# Nanobody interface changes against a Vibrio ATPase

Target, an ATPase from Vibrio (possibly a single domain): MNHRLIDINKAYNGVLMASFAELCQTTRSQNDYIEISREYHTVLLSELPQIDSNNDDAARRFIALVDEFYERNVCLIISAAVPLNELYVGERLSFEFQRCESRLTEMQSQDYLSREHLA

Starting nanobody (numbered sequentially, not by an antibody scheme): EVQLVESGGGLVQTGGSLRLSCTASGSTSNIQFMGWYRQVPGTQYELVAGITRGGTTFYEDSVKGRFTISRDNAKNTLYLQMNSLKPEDTGMYYCAGIAGIVSPPSWGQGTQVTVSS

Co-folded model of the target and the binder:
Amino acid sequence: MNHRLIDINKAYNGVLMASFAELCQTTRSQNDYIEISREYHTVLLSELPQIDSNNDDAARRFIALVDEFYERNVCLIISAAVPLNELYVGERLSFEFQRCESRLTEMQSQDYLSREHLA
Amino acid sequence: EVQLVESGGGLVQTGGSLRLSCTASGSTSNIQFMGWYRQVPGTQYELVAGITRGGTTFYEDSVKGRFTISRDNAKNTLYLQMNSLKPEDTGMYYCAGIAGIVSPPSWGQGTQVTVSS
């Protein structure tokens, strides 16, 4: 476990509210997303921008975040600047991001939301 | 698009109660989250209380035990019952909703809550 503390201003019992900049545009690893996924059953991620090819590092972090949240049935709620199919407009991660979009779609379903959080 | 209309704000003395309502209309079937946010002048918005599509509720620490969020799905209406009000609860209260990832959040116009000493 990394010893880094998450500098997030809004945490409620089991609920984390954080911006895309805070979670994906800082120096974070998959271990950080694993730790968040264990502690919080619900995460509100705000201000998700359209991600272009100049920001593939942020796109990789977002993909990792979604992977870990999906594995633990975290309820992920996102406010975004553009529709889901316009989130990533780069080329290097197009395949990975399409799979990420499929997971995000499933994570909005009632079936997924009825699952128990795996802390 | 989802449209949100708030009501129920007003002036109340310390210790009093108010019930805020927020009626959603439009494309309401895919709302994943609804919440009440407040803004004290000169500050950022803070989430007061929220409810997810799955029924999970959560509250800012300063309002726990005093405020109750609930939802009437038949009326597409979100409520915030605010008891034991304090002067620090004064602010503009906004209803917000997130309909999946495909759109920006929807916000209501706000309703003023003023708690006098």

All structures and binding outcomes here are computed rather than measured, and rest on a model's assessment of the interface.

## Trial 1: V102H/P104W

In the binder's CDR3, Val102 grazes target Pro83 and Leu84, and Pro104 grazes target Ala80. With both replaced, predicted binding is much weaker. The model cannot place the variant reliably, so there are no new contacts to read. Two aromatic rings may be too bulky for this stretch of loop.

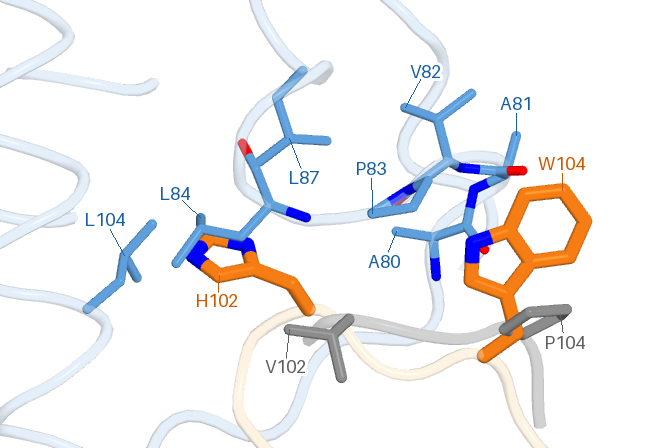
V102H/P104W laid onto the parent's pose near target Ala80, Pro83 and Leu84, with old side chains gray, new ones orange and target residues blue. Only one of the repeated predictions is pictured each time, with dashes for its possible hydrogen bonds; some don't hold up in repeat predictions, and the text doesn't count them.

## Trial 2: V102T/P104D

The same binder residues, lightly touching target Ala80, Pro83 and Leu84, now become small and polar. The calculation strongly disfavors the pair, and again no dependable pose emerges. Bulk cannot explain this one. Both trials put a more polar residue at 102 and remove a proline, so lost hydrophobicity or loop rigidity could be the common cause.

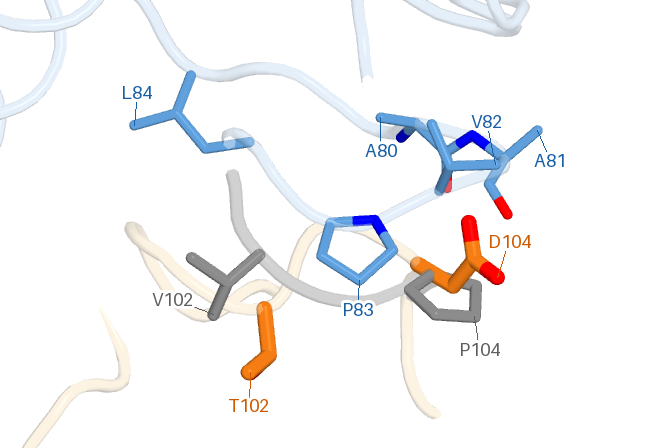
V102T/P104D overlaid on the parent's pose, beside target Ala80, Pro83 and Leu84.

## Trial 3: R53Y/S103P

Arg53 in CDR2 hydrogen-bonds to target Gln110 and rests against Leu113, while Ser103 in CDR3 brushes target Ala80. The variant is a far poorer predicted binder, and its placement is uncertain. Proline restricts the backbone and has no amide hydrogen to donate, which may matter at 103, but its effect cannot be separated from the tyrosine's.

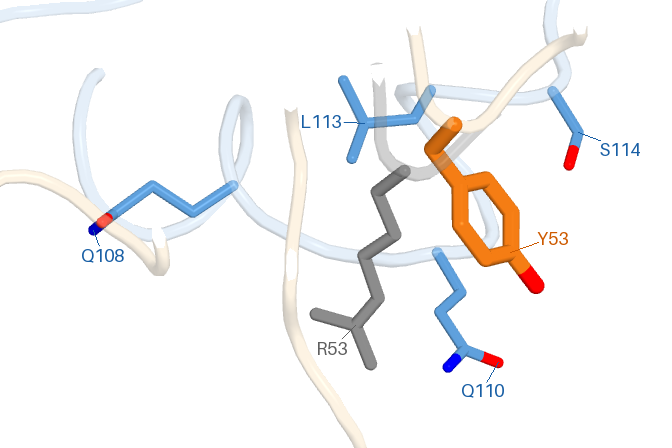
R53Y with target Gln108, Gln110 and Leu113.

## Trial 4: G100N/S103G

Both CDR3 residues make only light contact, Gly100 with target Ile78 and Gln108, and Ser103 with target Ala80. Predicted binding is stronger, and this design becomes the parent.

Binder Gly103 now forms a backbone-to-backbone hydrogen bond with target Ala80, while Asn100 only skims target Gln108. Binder Arg53 loses its hold on target Gln110 and Leu113. Glycine's flexibility plausibly lets the two main chains pair, although neither change is tested alone.

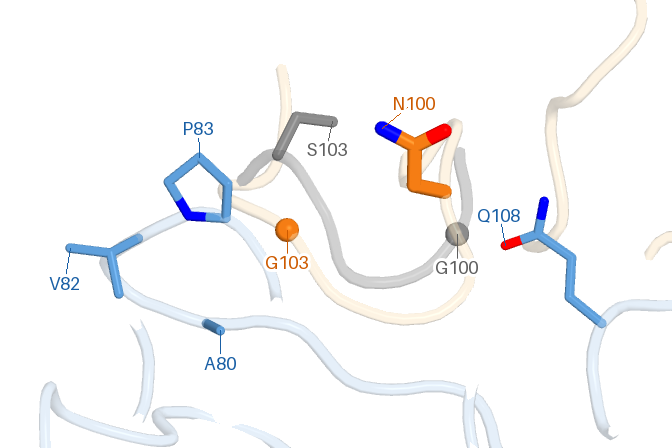
G100N/S103G with target Ala80 and Gln108.

## Trial 5: F33H/Y59W

Phe33 in CDR1 lies against target Leu44 and Ile77, and Tyr59 in CDR2 just reaches target Tyr12. These changes are expected to reduce affinity sharply.

His33 keeps the same partners, and Trp59 grazes target Tyr12 and Asn13. Binder Arg53 regains target Leu113, but binder Gln32 and Ile98 lose their packing with target Ile77 and Ser79, respectively. A polar imidazole may be a poor cover for the aliphatic patch, though the tryptophan could contribute too.

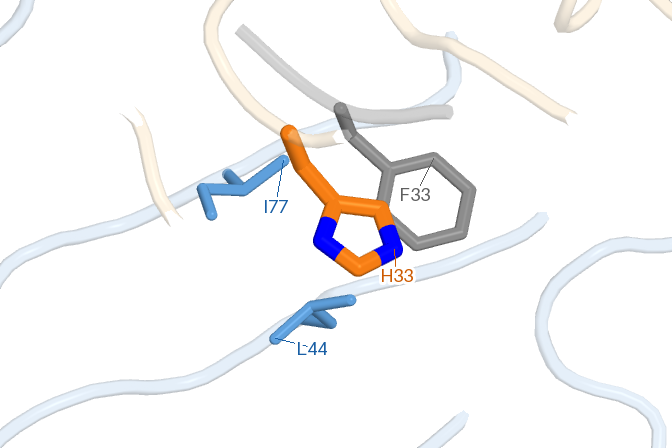
F33H against target Leu44 and Ile77.

## Trial 6: G103E/P105L

In CDR3, Gly103 pairs with the backbone of target Ala80, and Pro105 sits on target Ser79. The result is a poorer predicted binder. Glu103 loses the hydrogen bond and only brushes target residues 78 to 80, while Leu105 contacts target Ile6 instead. The loop seems to have eased away from the target's main chain.

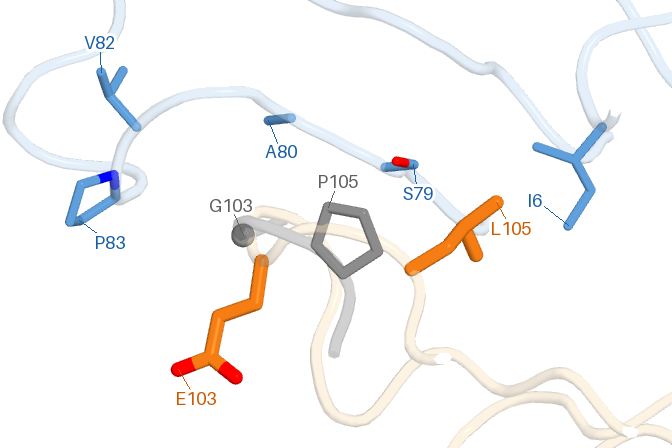
G103E/P105L with target Ile6, Ser79 and Ala80.

## Trial 7: Y59E/V102I

Binder Tyr59 grazes target Tyr12, and in this parent Val102 nestles against target Ile78 and Leu84. Predicted binding weakens.

Both new residues keep those partners. Binder Trp107 picks up target Leu5, while binder Ile98 loses target Ser79. Such small shifts do not clearly explain the result.

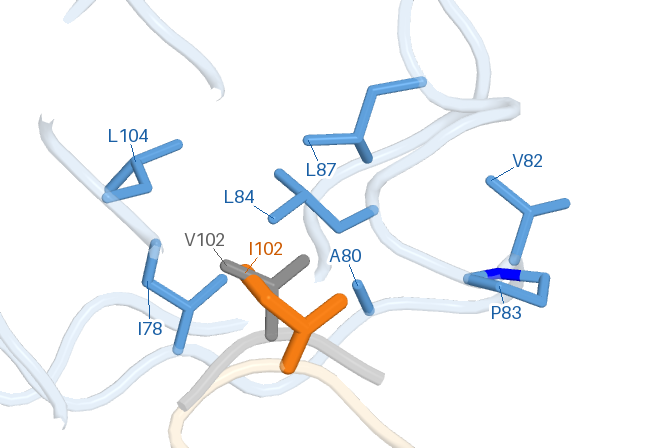
V102I among target Ile78, Leu84 and Leu87.

## Trial 8: F58L/G103L

Phe58 in CDR2 covers target Tyr12, Val15 and Met17, and binder Gly103 holds the backbone bond to target Ala80. The variant is heavily disfavored by the calculation, with no trustworthy pose. Removing a broad aromatic face while adding a side chain at 103 may disturb two separate anchors at once.

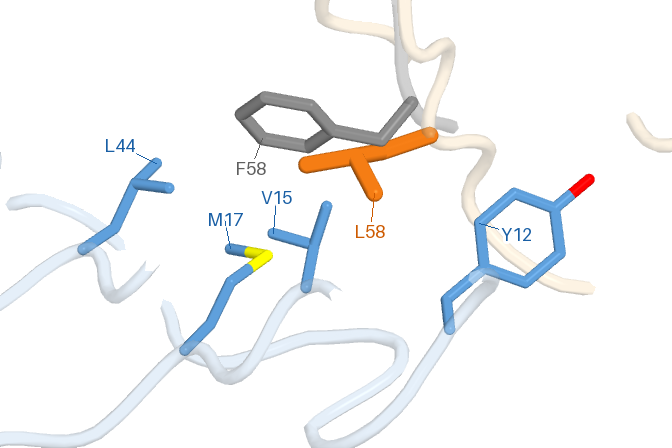
F58L with target Tyr12, Val15 and Met17.

## Trial 9: R53G/G54R

These changes move an arginine one step along CDR2. Arg53 only skims target Gln108 and Leu113 in the parent, and Gly54 has no stable contact. The swap is expected to enhance affinity and is carried forward.

Gly53 makes no lasting contact, but Arg54 lies against target Cys75. Position 54 probably gives the long side chain a better approach to the target, and glycine at 53 may help the loop turn.

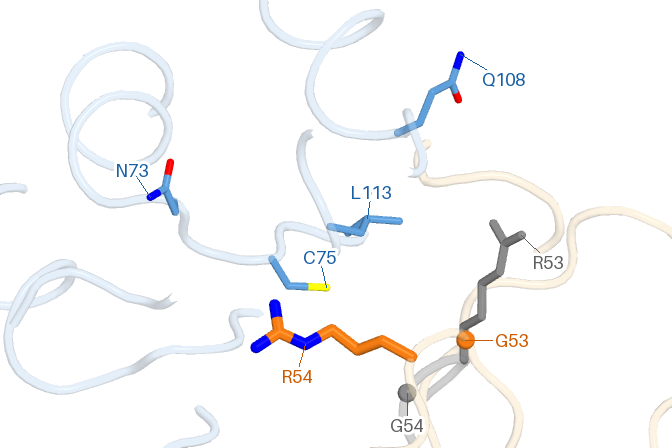
R53G/G54R with target Asn73, Cys75, Gln108 and Leu113.

## Trial 10: F58S/P105I

Binder Phe58 contacts target Tyr12 and Val15, and binder Pro105 contacts target Leu5 and Ser79. Predicted binding is far weaker.

Ser58 retains only target Tyr12, and Ile105 hardly reaches target Ser79. Elsewhere in CDR3, Ile101 trades target Leu104 and Met107 for Ile77, and Val102 loses target Leu84. The likely cost is less buried hydrophobic surface under both loops.

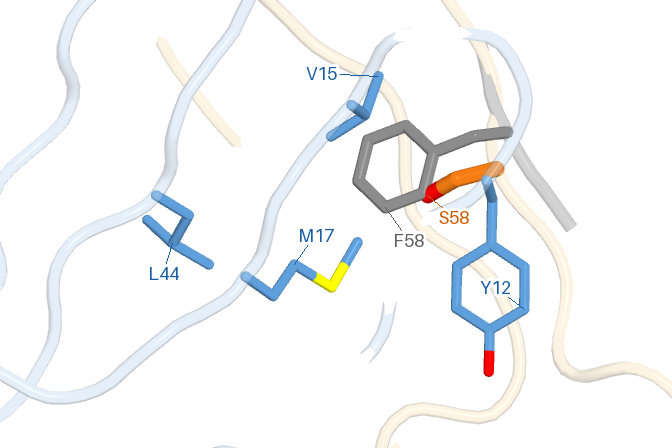
F58S with target Tyr12, Val15 and Met17.

## Trial 11: I98Q/G103W

Ile98 in CDR3 rests on target Ile77 and Ser79, and Gly103 now bonds to the backbones of target Ile78 and Ala80. The changes give a much poorer predicted binder.

Gln98 hydrogen-bonds to the backbone of target Ile78, and binder Ile101 gains a bond to target Gln108. However, Trp103 makes neither of glycine's bonds, and binder Thr52 leaves target Ile77. The new polar contacts apparently cannot repay the lost packing and backbone pairing.

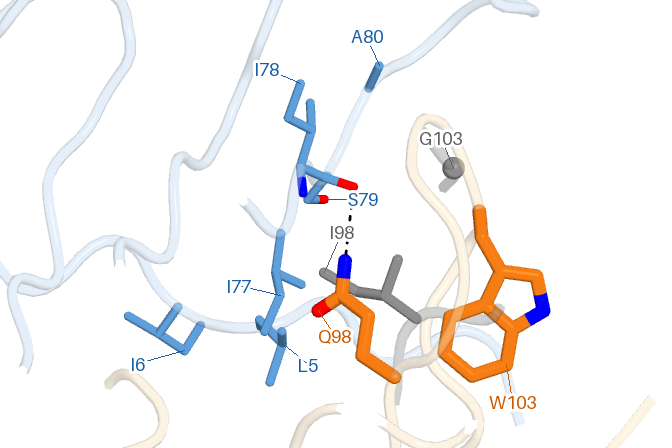
I98Q/G103W along target Ile77, Ile78, Ser79 and Ala80.

## Trial 12: R54G/V102I

Binder Arg54 leans on target Cys75, and binder Val102 on target Ile78 and Leu84. The calculation disfavors this pair.

Gly54 has no persistent contact, and Ile102 meets target Ile78, Ala80 and Leu87. Binder Thr52 loses target Ile77, while binder Trp107 bonds to the backbone of target His3. Losing the arginine is a plausible cause, although V102I also appears in the disfavored trial 7.

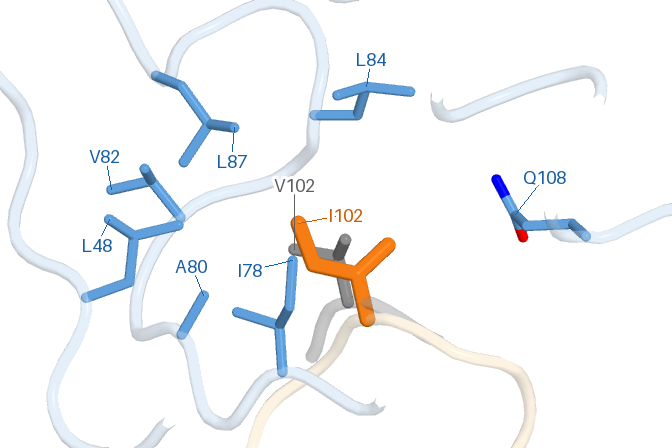
V102I with target Ile78, Ala80, Leu84 and Leu87.

## Trial 13: T56H/N100T

Thr56 in CDR2 lightly touches target Val15, His41 and Thr42, and Asn100 in CDR3 grazes target Gln108. The changes are expected to reduce affinity.

His56 settles against target His41, and Thr100 still only grazes target Gln108. Binder Ile101 gains target Leu76 and binder Trp107 bonds to target His3, but binder Thr52 again loses target Ile77. The contacts offer no clear explanation, since the gains do not translate into a better prediction.

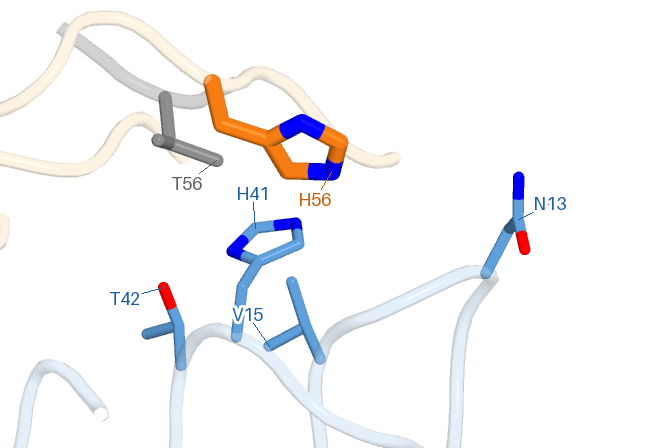
T56H near target Val15, His41 and Thr42.

## Trial 14: Y59G/V102L

Binder Tyr59 has marginal contact with target Tyr12, while binder Val102 sits against target Ile78 and Leu84. Predicted binding is essentially unchanged, so the parent stays.

Gly59 still brushes target Tyr12, and Leu102 adds target Ala80 to valine's partners. Binder Thr52 and Ile101 lose target Ile77 and Leu104, respectively. Unless opposing effects cancel, the ring at 59 is dispensable and leucine is tolerated at 102.

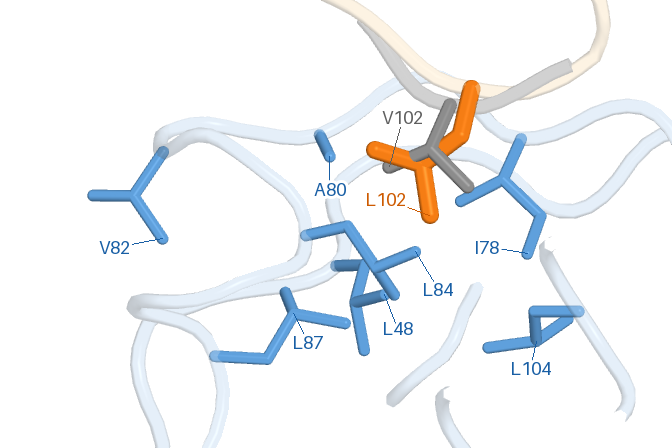
V102L among target Ile78, Ala80 and Leu84.

## Trial 15: F33Y/I101V

Phe33 in CDR1 covers target Leu44 and Ile77. Ile101 in CDR3 pairs with the backbone of target Ile78 and contacts target Leu104, Met107 and Gln108. This variant is a better predicted binder and becomes the parent.

Tyr33 keeps both partners. Val101 gives up target Met107, keeps the rest and adds a hydrogen bond from its backbone to target Gln108, while binder Val102 gains target Leu87. The smaller valine may let CDR3 seat more closely, but the tyrosine could share the credit.

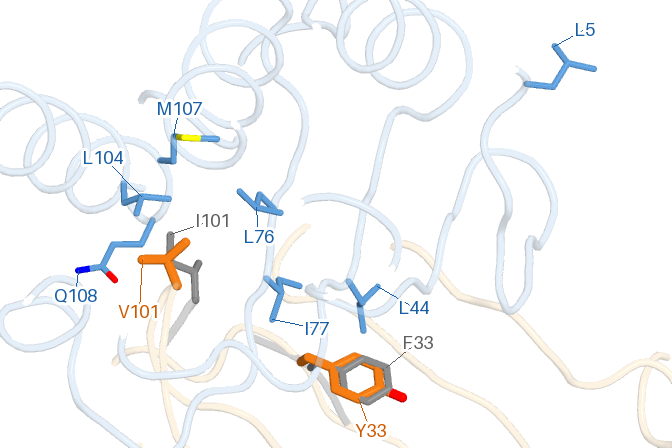
F33Y/I101V with target Leu44, Ile77, Leu104 and Gln108.

## Trial 16: T56R/F58I

In CDR2, Thr56 now rests on target His41, and Phe58 spans target Tyr12, Val15 and Met17. A large drop in affinity is predicted.

Both replacements keep these partners, and only the contact between binder Thr52 and target Ile77 disappears, which hardly explains so large an effect. Branched isoleucine may fit the patch less well than a flat ring, or arginine may be awkward at 56.

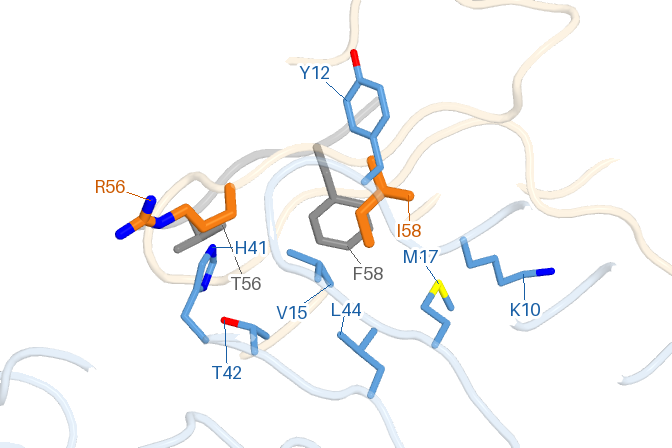
T56R/F58I with target Tyr12, Val15, Met17 and His41.

## Trial 17: I98L/V102L

In CDR3, Ile98 contacts target Ile77 and Ser79, and Val102 contacts target Ile78, Leu84 and Leu87. Predicted binding is much weaker.

Leu98 trades target Ile77 for Leu5, and Leu102 trades target Leu87 for Ala80. Binder Val101 and Gly103 both lose their backbone bonds to target Ile78, and Val101 also leaves target Leu104. V102L seems tolerated in trial 14, albeit in a different parent, so suspicion falls on I98L. Isoleucine's branching near the backbone may help hold the loop in register.

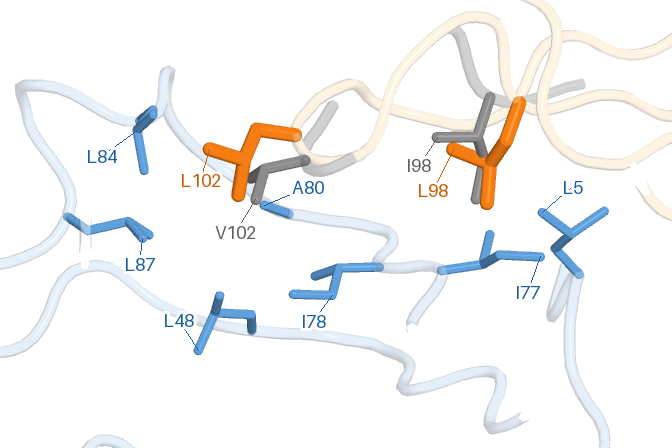
I98L/V102L with target Leu5, Ile77, Ile78 and Leu84.

## The final design

The best design comes from trial 15. It carries F33Y/R53G/G54R/G100N/I101V/S103G and is a far better predicted binder than the starting nanobody, with a confidently modelled interface.

Final sequence: EVQLVESGGGLVQTGGSLRLSCTASGSTSNIQYMGWYRQVPGTQYELVAGITGRGTTFYEDSVKGRFTISRDNAKNTLYLQMNSLKPEDTGMYYCAGIANVVGPPSWGQGTQVTVSS

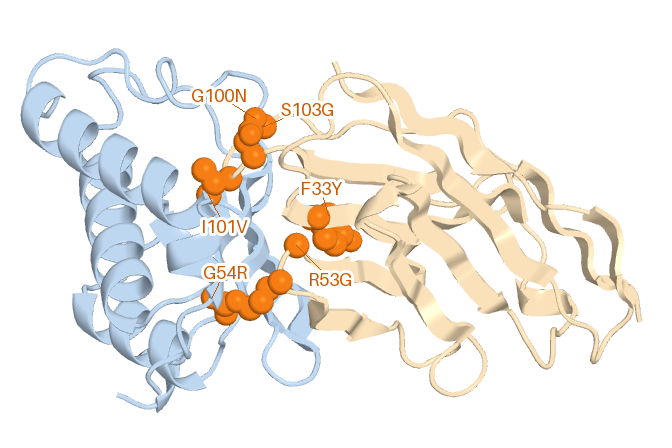
The final complex, with the target pale blue, the binder pale orange and side chains that differ from the start as orange spheres.

## What this target wants from a binder

The predictions favor a CDR3 that pairs with the target's main chain: binder Val101 bonds to target Ile78, and binder Gly103 to target Ile78 and Ala80. Compact hydrophobic side chains surround this pairing, with binder Ile98 on target Ile77 and Ser79, Val101 on target Leu104, Val102 on target Ile78, Leu84 and Leu87, and Pro105 on target Ser79.

They also favor aromatic rings on the target's hydrophobic strand surface. That means tyrosine or phenylalanine at binder 33, over target Leu44 and Ile77, and phenylalanine at binder 58, over target Tyr12, Val15 and Met17.

Polar contacts complete the modelled site. Arginine is favored at binder 54 over 53, and in the final design it bonds to the backbones of target Asn73 and Leu113. Framework Glu60, never varied, forms a salt bridge with target Lys10.

Because the changes come in pairs, any rule for a single position is an inference. With that caveat, the predictions argue against adding a side chain at binder 103, removing the ring at 58, replacing Ile98 or the prolines at 104 and 105, and placing histidine at 33 or a polar residue at 102. Even a conservative change deserves a check that the backbone pairing survives.